Target, a bacterial polymerase nucleotidyl transferase domain-containing protein: MEQKEILEGLRVYKKRFSKQYGILDIGVFGSVARGDYDNESDVDIVVRLQKQDLFLLAGLKYDLEETFHRSIDIVAYRDTMNPFLKKRIDREAVYV

Starting binder, a nanobody (VHH): QVQLQESGGGLVQPGGSLRLSCAASGFTSSIKGMSWVRQAPGEGREWVSGIHVRAGVTDYADSVKGRFTIARDNVKNTLYLLMDSLKSDDTAVYYCAKATNPLLWDRERYFDSWGQGTQVTVSS

A model of the two together, with the target as the first chain:
Amino acid sequence: MEQKEILEGLRVYKKRFSKQYGILDIGVFGSVARGDYDNESDVDIVVRLQKQDLFLLAGLKYDLEETFHRSIDIVAYRDTMNPFLKKRIDREAVYV
Amino acid sequence: QVQLQESGGGLVQPGGSLRLSCAASGFTSSIKGMSWVRQAPGEGREWVSGIHVRAGVTDYADSVKGRFTIARDNVKNTLYLLMDSLKSDDTAVYYCAKATNPLLWDRERYFDSWGQGTQVTVSS
Repeated sequence: MEQKEILEGLRVYKKRFSKQYGILDIGVFGSVARGDYDNESDVDIVVRLQKQDLFLLAGLKYDLEETFHRSIDIVAYRDTMNPFLKKRIDREAVYV
Repeated sequence: QVQLQESGGGLVQPGGSLRLSCAASGFTSSIKGMSWVRQAPGEGREWVSGIHVRAGVTDYADSVKGRFTIARDNVKNTLYLLMDSLKSDDTAVYYCAKATNPLLWDRERYFDSWGQGTQVTVSS
């Protein structure tokens, strides 16, 4: 599964769910963003939300795992998040 | 396995309304997404509308947006398409389909069950 297919799935998700879920941005980081992805790697997803909601994040993870048939790691982006992770996301993320 | 059966088609004048139904039976707990697809005579199939079953999120083709409403009754396992302000361009056989993918329910390659279709004809 290529980076292009993952990004297209995220674009469809953003289009269809942003209003209901309050999604401001969604993107990939980590190995998929760098292009060194394989079929067994987790897909690292970053999302910016209008309001933090753990149930929303769980539903998003479930939907994306069912869509991509891959393990999904989701992080909600905040300015006050772990600074090492924030720096990595700011450097690497590809947003749709 | 899921079986799908459409009903509610018919002949209607322009500006009129119809409600299509799609009754689902069998292993209905496996349904993650559903869509309506239509095919006019001599044309390819056109995706019309879809719904994410768990979240209730819907989407529509631009050609029907604002005129059609998709809905699902989870108790009856029935999918509906409420069609208002019908035009002659809406004349087609309408199919319901079960998507294997909860998100990509506008892509025909992800449909694994189809109904037999119901005819909608819009003419003066």

The site was mostly helical, spanning target residues E5 to Y21 and G59 to H69. It offered nonpolar surface around G9, V12, Y13 and F17, positive charge at K15 and R16, and negative charge at E8, D63 and E66. The nanobody met it with CDR2 and CDR3. Residues are numbered sequentially along each chain, not by an antibody scheme. All structures and outcomes here were computed, and none was tested experimentally.

## Trial 1: positions 54 and 107

Together, R54->Y and R107->Y were predicted to weaken binding relative to the starting design. Binder R54 in CDR2 had formed a salt bridge with target D63, and R107 in CDR3 with target E8. The variant could not be placed reliably on the target. Neutral tyrosines cannot keep those charge pairs, a likely cost, though neither mutation was tested alone.

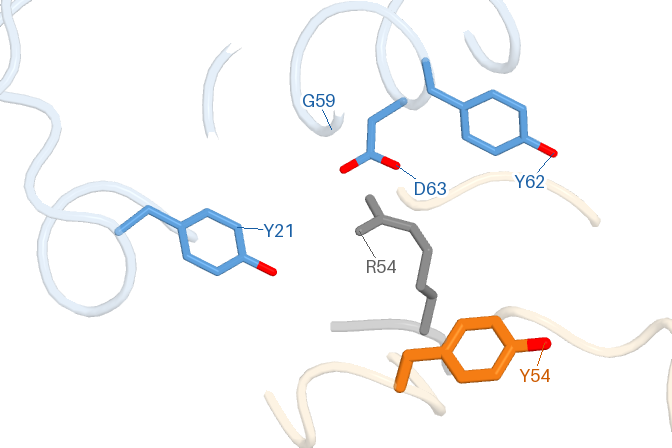
R54->Y near target Y21, Y62 and D63, with the old side chain gray, the new one orange and target residues blue. Only one of the repeated predictions is pictured each time, with dashes for its possible hydrogen bonds; the discussion ignores those that don't recur across predictions.

## Trial 2: position 52

H52->L was disfavored by the calculation. This CDR2 histidine had rested against target F17 and D63 and hydrogen-bonded to D63. The variant's position was uncertain, but leucine plausibly suited a partly acidic spot less well than a polar ring did.

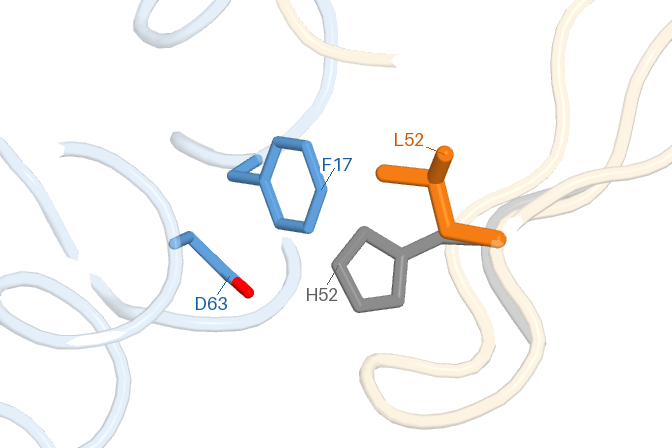
H52->L overlaid on the earlier pose, with target F17 and D63.

## Trial 3: histidine at 103

Predicted affinity decreased with L103->H. In CDR3, L103 had nestled among target G9, V12, Y13, F17 and T67, while its backbone hydrogen-bonded to target R16. No dependable arrangement emerged for the variant. Burying a polar ring in these largely nonpolar surroundings was probably costly.

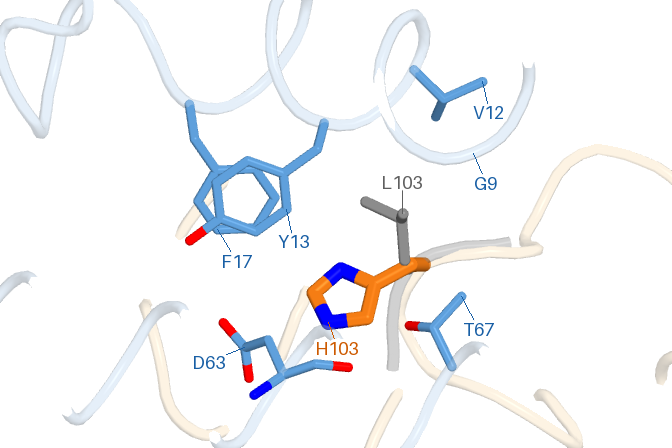
L103->H overlaid on the earlier pose, among target V12, Y13, F17 and T67.

## Trial 4: tryptophan at 103

The L103->W variant was predicted to bind worse, and its contacts could not be assigned with confidence. Tryptophan is hydrophobic but far bulkier than leucine, which suggested limited room between target V12, Y13, F17 and T67.

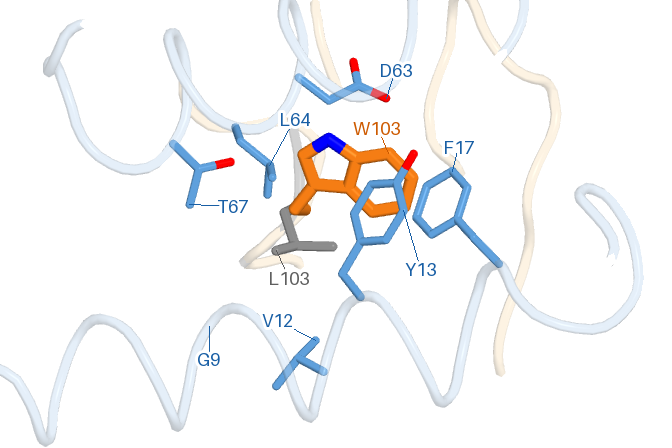
L103->W superimposed on the earlier pose, among target V12, Y13, F17, L64 and T67.

## Trial 5: asparagine at 59

D59->N was predicted to weaken binding. The CDR2 aspartate had made salt bridges with target K15 and R16. Asparagine keeps nearly the same shape without the charge, so lost attraction was the likely cause, although the modelled complex was too uncertain to show it.

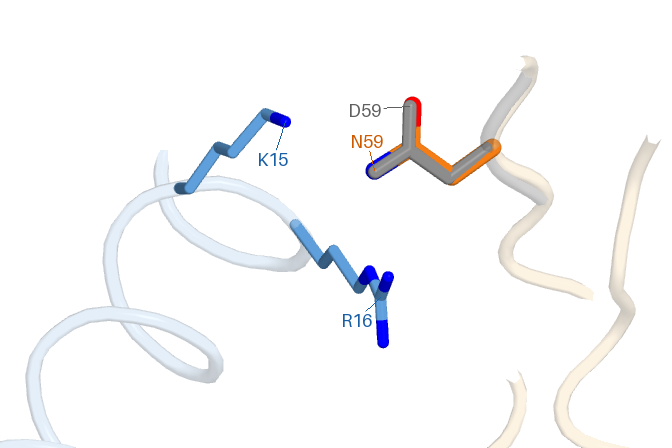
D59->N overlaid on the earlier pose, beside target K15 and R16.

## Trial 6: positions 57 and 101

The calculation disfavored V57->Y combined with N101->E. Binder V57 in CDR2 had lain against target R16 and F17, while N101 in CDR3 had hydrogen-bonded to the side chain and backbone of target T67. The larger replacements may have disturbed these close fits, but without a reliable structure or separate tests the cause remained open.

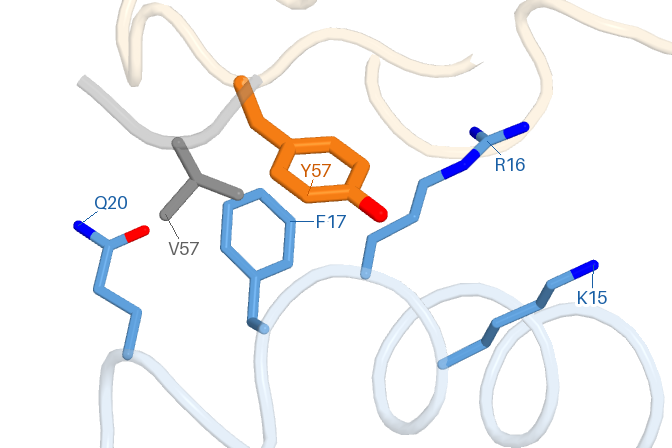
V57->Y near target K15, R16, F17 and Q20.

## Trial 7: tyrosine at 59

With D59->Y, predicted affinity decreased. The variant found no convincing placement, and tyrosine could not replace the salt bridges to target K15 and R16. Both a small and a large neutral residue had now fallen short, pointing to charge as the useful property.

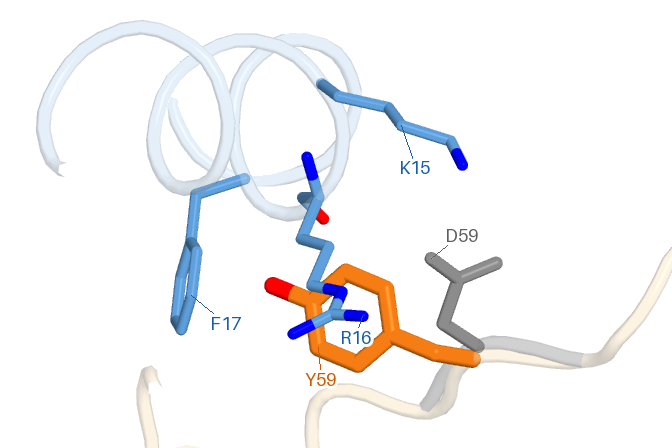
D59->Y superimposed on the earlier pose, with target K15, R16 and F17.

## Trial 8: tyrosine at 103

L103->Y was disfavored by the calculation. Whether tyrosine could keep leucine's contacts around target V12, Y13 and F17 was unresolved. Taken with histidine and tryptophan, it suggested that rigid aromatic rings fitted here less well than a branched aliphatic chain.

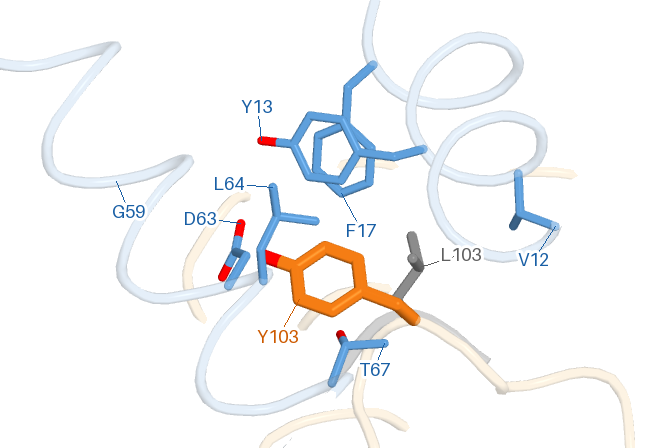
L103->Y overlaid on the earlier pose, among target V12, Y13, F17, D63 and T67.

## Trial 9: positions 57 and 107

Pairing V57->Y with R107->L was predicted to weaken binding, so the starting design remained the current lead. Leucine could not form the salt bridge to target E8, and tyrosine added bulk where valine had met target R16 and F17. Either could have mattered, and the predicted geometry was too doubtful to distinguish them.

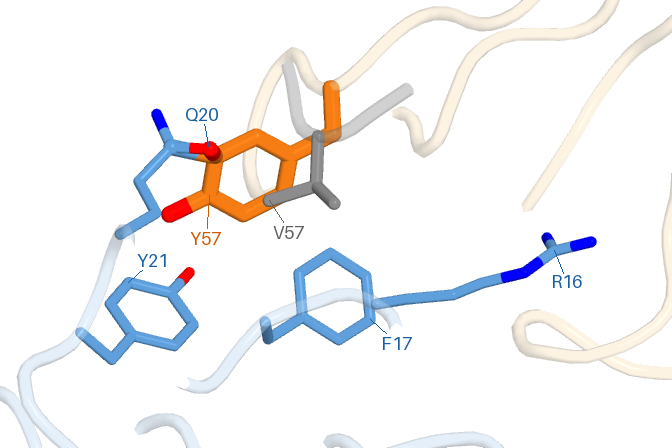
V57->Y near target R16, F17, Q20 and Y21.

## Trial 10: position 104

L104->Y was predicted to strengthen binding greatly, and this variant became the current lead. The CDR3 tyrosine lay against target V12 and T67, as leucine had, while binder L103 lost contact with target F17. The broader ring may have covered the surface more fully, but the contacts alone did not explain so large a gain.

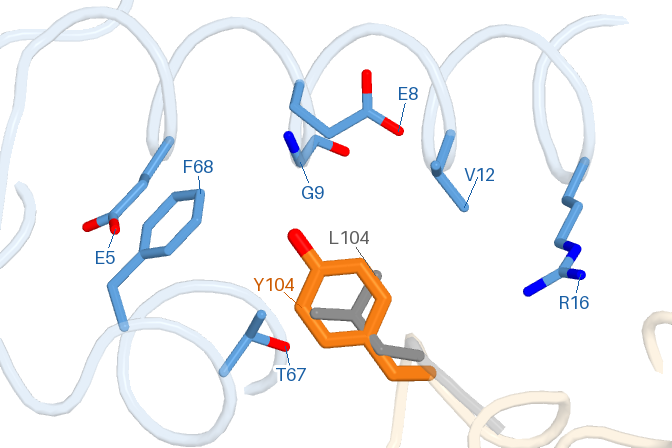
L104->Y with target E8, G9, V12, T67 and F68.

## Trial 11: positions 54 and 103

A variant carrying R54->K and L103->V was predicted to bind worse than the current lead. Despite keeping the positive charge, K54 lost the salt bridge to target D63 and made no lasting contact. V103 retained target V12, Y13 and T67 and the backbone hydrogen bond to R16, but no longer touched G9. Shorter reach may have hurt at either position.

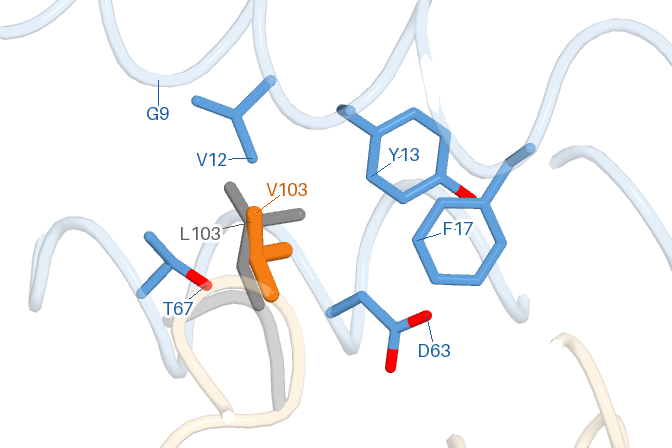
L103->V among target G9, V12, Y13, F17 and T67.

## Trial 12: position 105

W105->F was favored by the calculation and carried forward. Both rings rested on target R16 from CDR3. Elsewhere, binder A55 and L103 gained contact with target F17, and binder N101 gained a hydrogen bond to the backbone of target T67. Losses included the hydrogen bond from binder H52 to target D63. The smaller ring perhaps let the loops settle more comfortably.

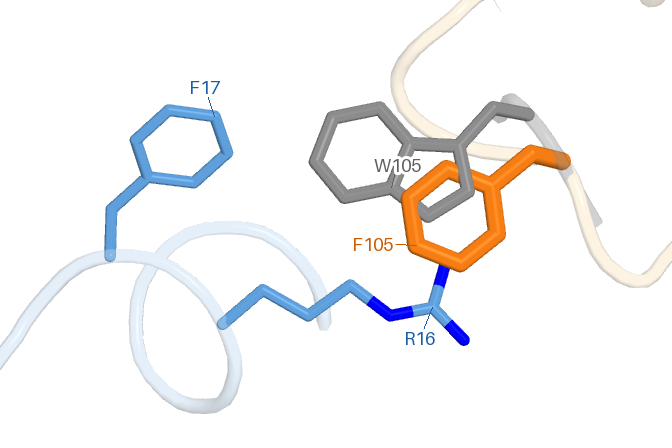
W105->F beside target R16 and F17.

## Trial 13: position 57

Predicted affinity decreased with V57->K. Lysine still touched target R16 and F17, and binder R54 gained a hydrogen bond to target Y21. However, binder D59 lost its salt bridge to target K15, and binder P102 and L103 parted from target E66 and F17, respectively. Added positive charge near the target's basic patch may have unsettled the interface.

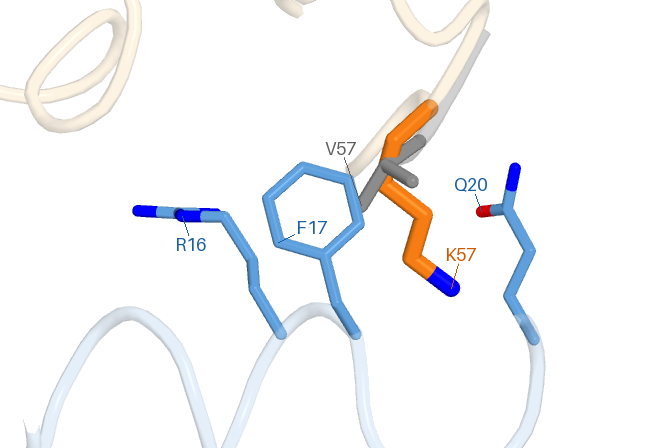
V57->K near target R16, F17 and Q20.

## Trial 14: positions 59 and 105

D59->N together with F105->V was strongly disfavored by the calculation. N59 touched target R16 but lacked the salt bridges to K15 and R16, and V105 only grazed the arginine that phenylalanine had covered. Binder P102 and Y104 also lost contact with target E66 and G9, respectively. Both mutations seemed to loosen the hold on the same basic patch, though valine's share was not isolated.

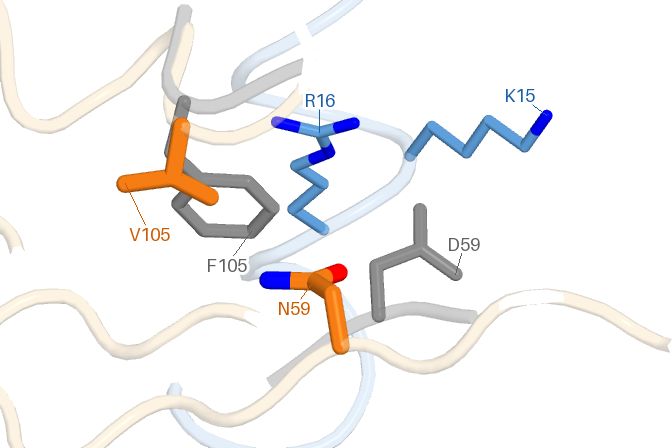
D59->N and F105->V with target K15 and R16.

## Trial 15: positions 55 and 99

Predicted affinity increased with A55->R and A99->V, and both joined the current lead. In CDR2, A55 had touched target F17 and hydrogen-bonded through its backbone to Q20. Arginine kept the F17 contact and traded that bond for a salt bridge with target D63 and hydrogen bonds to Y21 and the G59 backbone. Binder R54 also gained a salt bridge to target E66, while binder L103 left target G9.

Position 99 in CDR3 had no persistent target contact before or after. Arginine was therefore the easier mutation to rationalize, but the gain belonged to the pair.

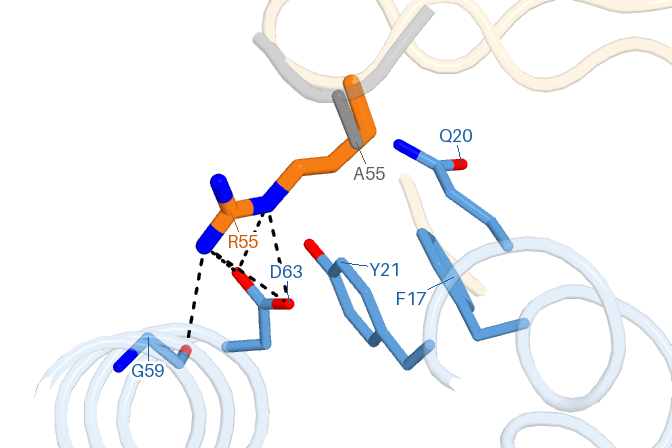
A55->R with target F17, Q20, Y21, G59 and D63.

## Trial 16: position 101

N101->D was predicted to weaken binding. Asparagine had hydrogen-bonded to the backbone of target T67, whereas aspartate bonded to its side chain. Contact with target G9 passed from binder Y104 to L103. Aspartate cannot donate a hydrogen bond to a backbone carbonyl and brought negative charge near target E66, and either could explain the result.

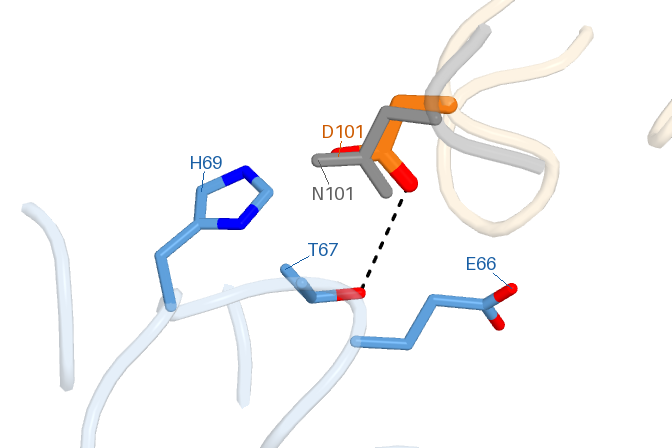
N101->D near target E66, T67 and H69.

## Trial 17: positions 32 and 105

The variant with K32->R and F105->W was predicted to bind much worse. Position 32 in CDR1 only brushed target E66 with either side chain, tryptophan met target R16 as phenylalanine had, and binder L103 regained target G9. These contacts did not account for the drop. Its direction agreed with the earlier preference for F105, but K32->R may have contributed.

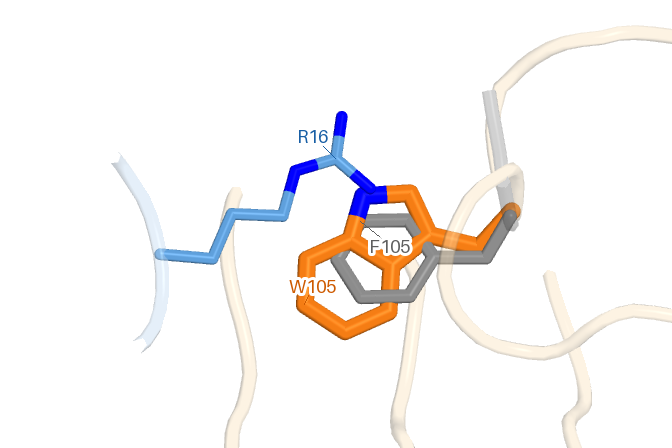
F105->W beside target R16.

## The resulting design

The best design carried A55->R, A99->V, L104->Y and W105->F. It was predicted to bind far better than the start, with a confidently modelled interface.

Final sequence: QVQLQESGGGLVQPGGSLRLSCAASGFTSSIKGMSWVRQAPGEGREWVSGIHVRRGVTDYADSVKGRFTIARDNVKNTLYLLMDSLKSDDTAVYYCAKVTNPLYFDRERYFDSWGQGTQVTVSS

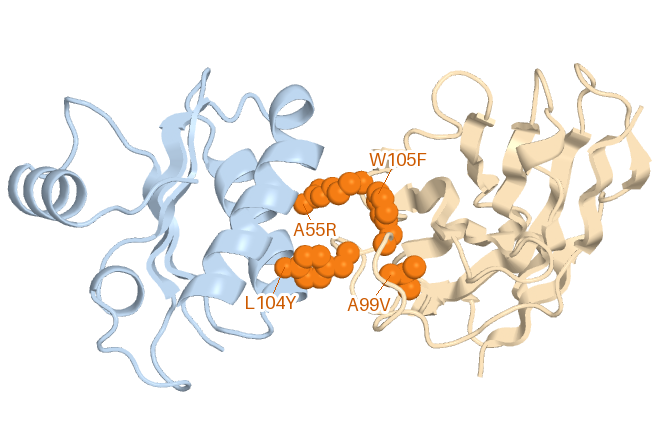
The final complex, with the target pale blue, the binder pale orange and side chains that differ from the start as orange spheres.

On the target's nonpolar surface, the predictions favored leucine at binder position 103 against V12, Y13 and F17, and tyrosine at 104 across G9, V12 and T67. Around target K15 and R16, they favored phenylalanine at 105, a compact valine at 57 and a negative charge at 59. Binder D106 also paired with target R16 but was never varied.

Toward target D63, E66 and T67, the preferred design offered arginines at 54 and 55 and a neutral hydrogen-bond donor at 101. It also kept histidine at 52 against target F17 and arginine at 107 opposite target E8. Support for the arginines came only from contacts and paired mutations.

The predictions argued against aromatic rings at 103, neutral residues at 59, lysine at 57, leucine at 52, aspartate at 101 and tryptophan in place of phenylalanine at 105.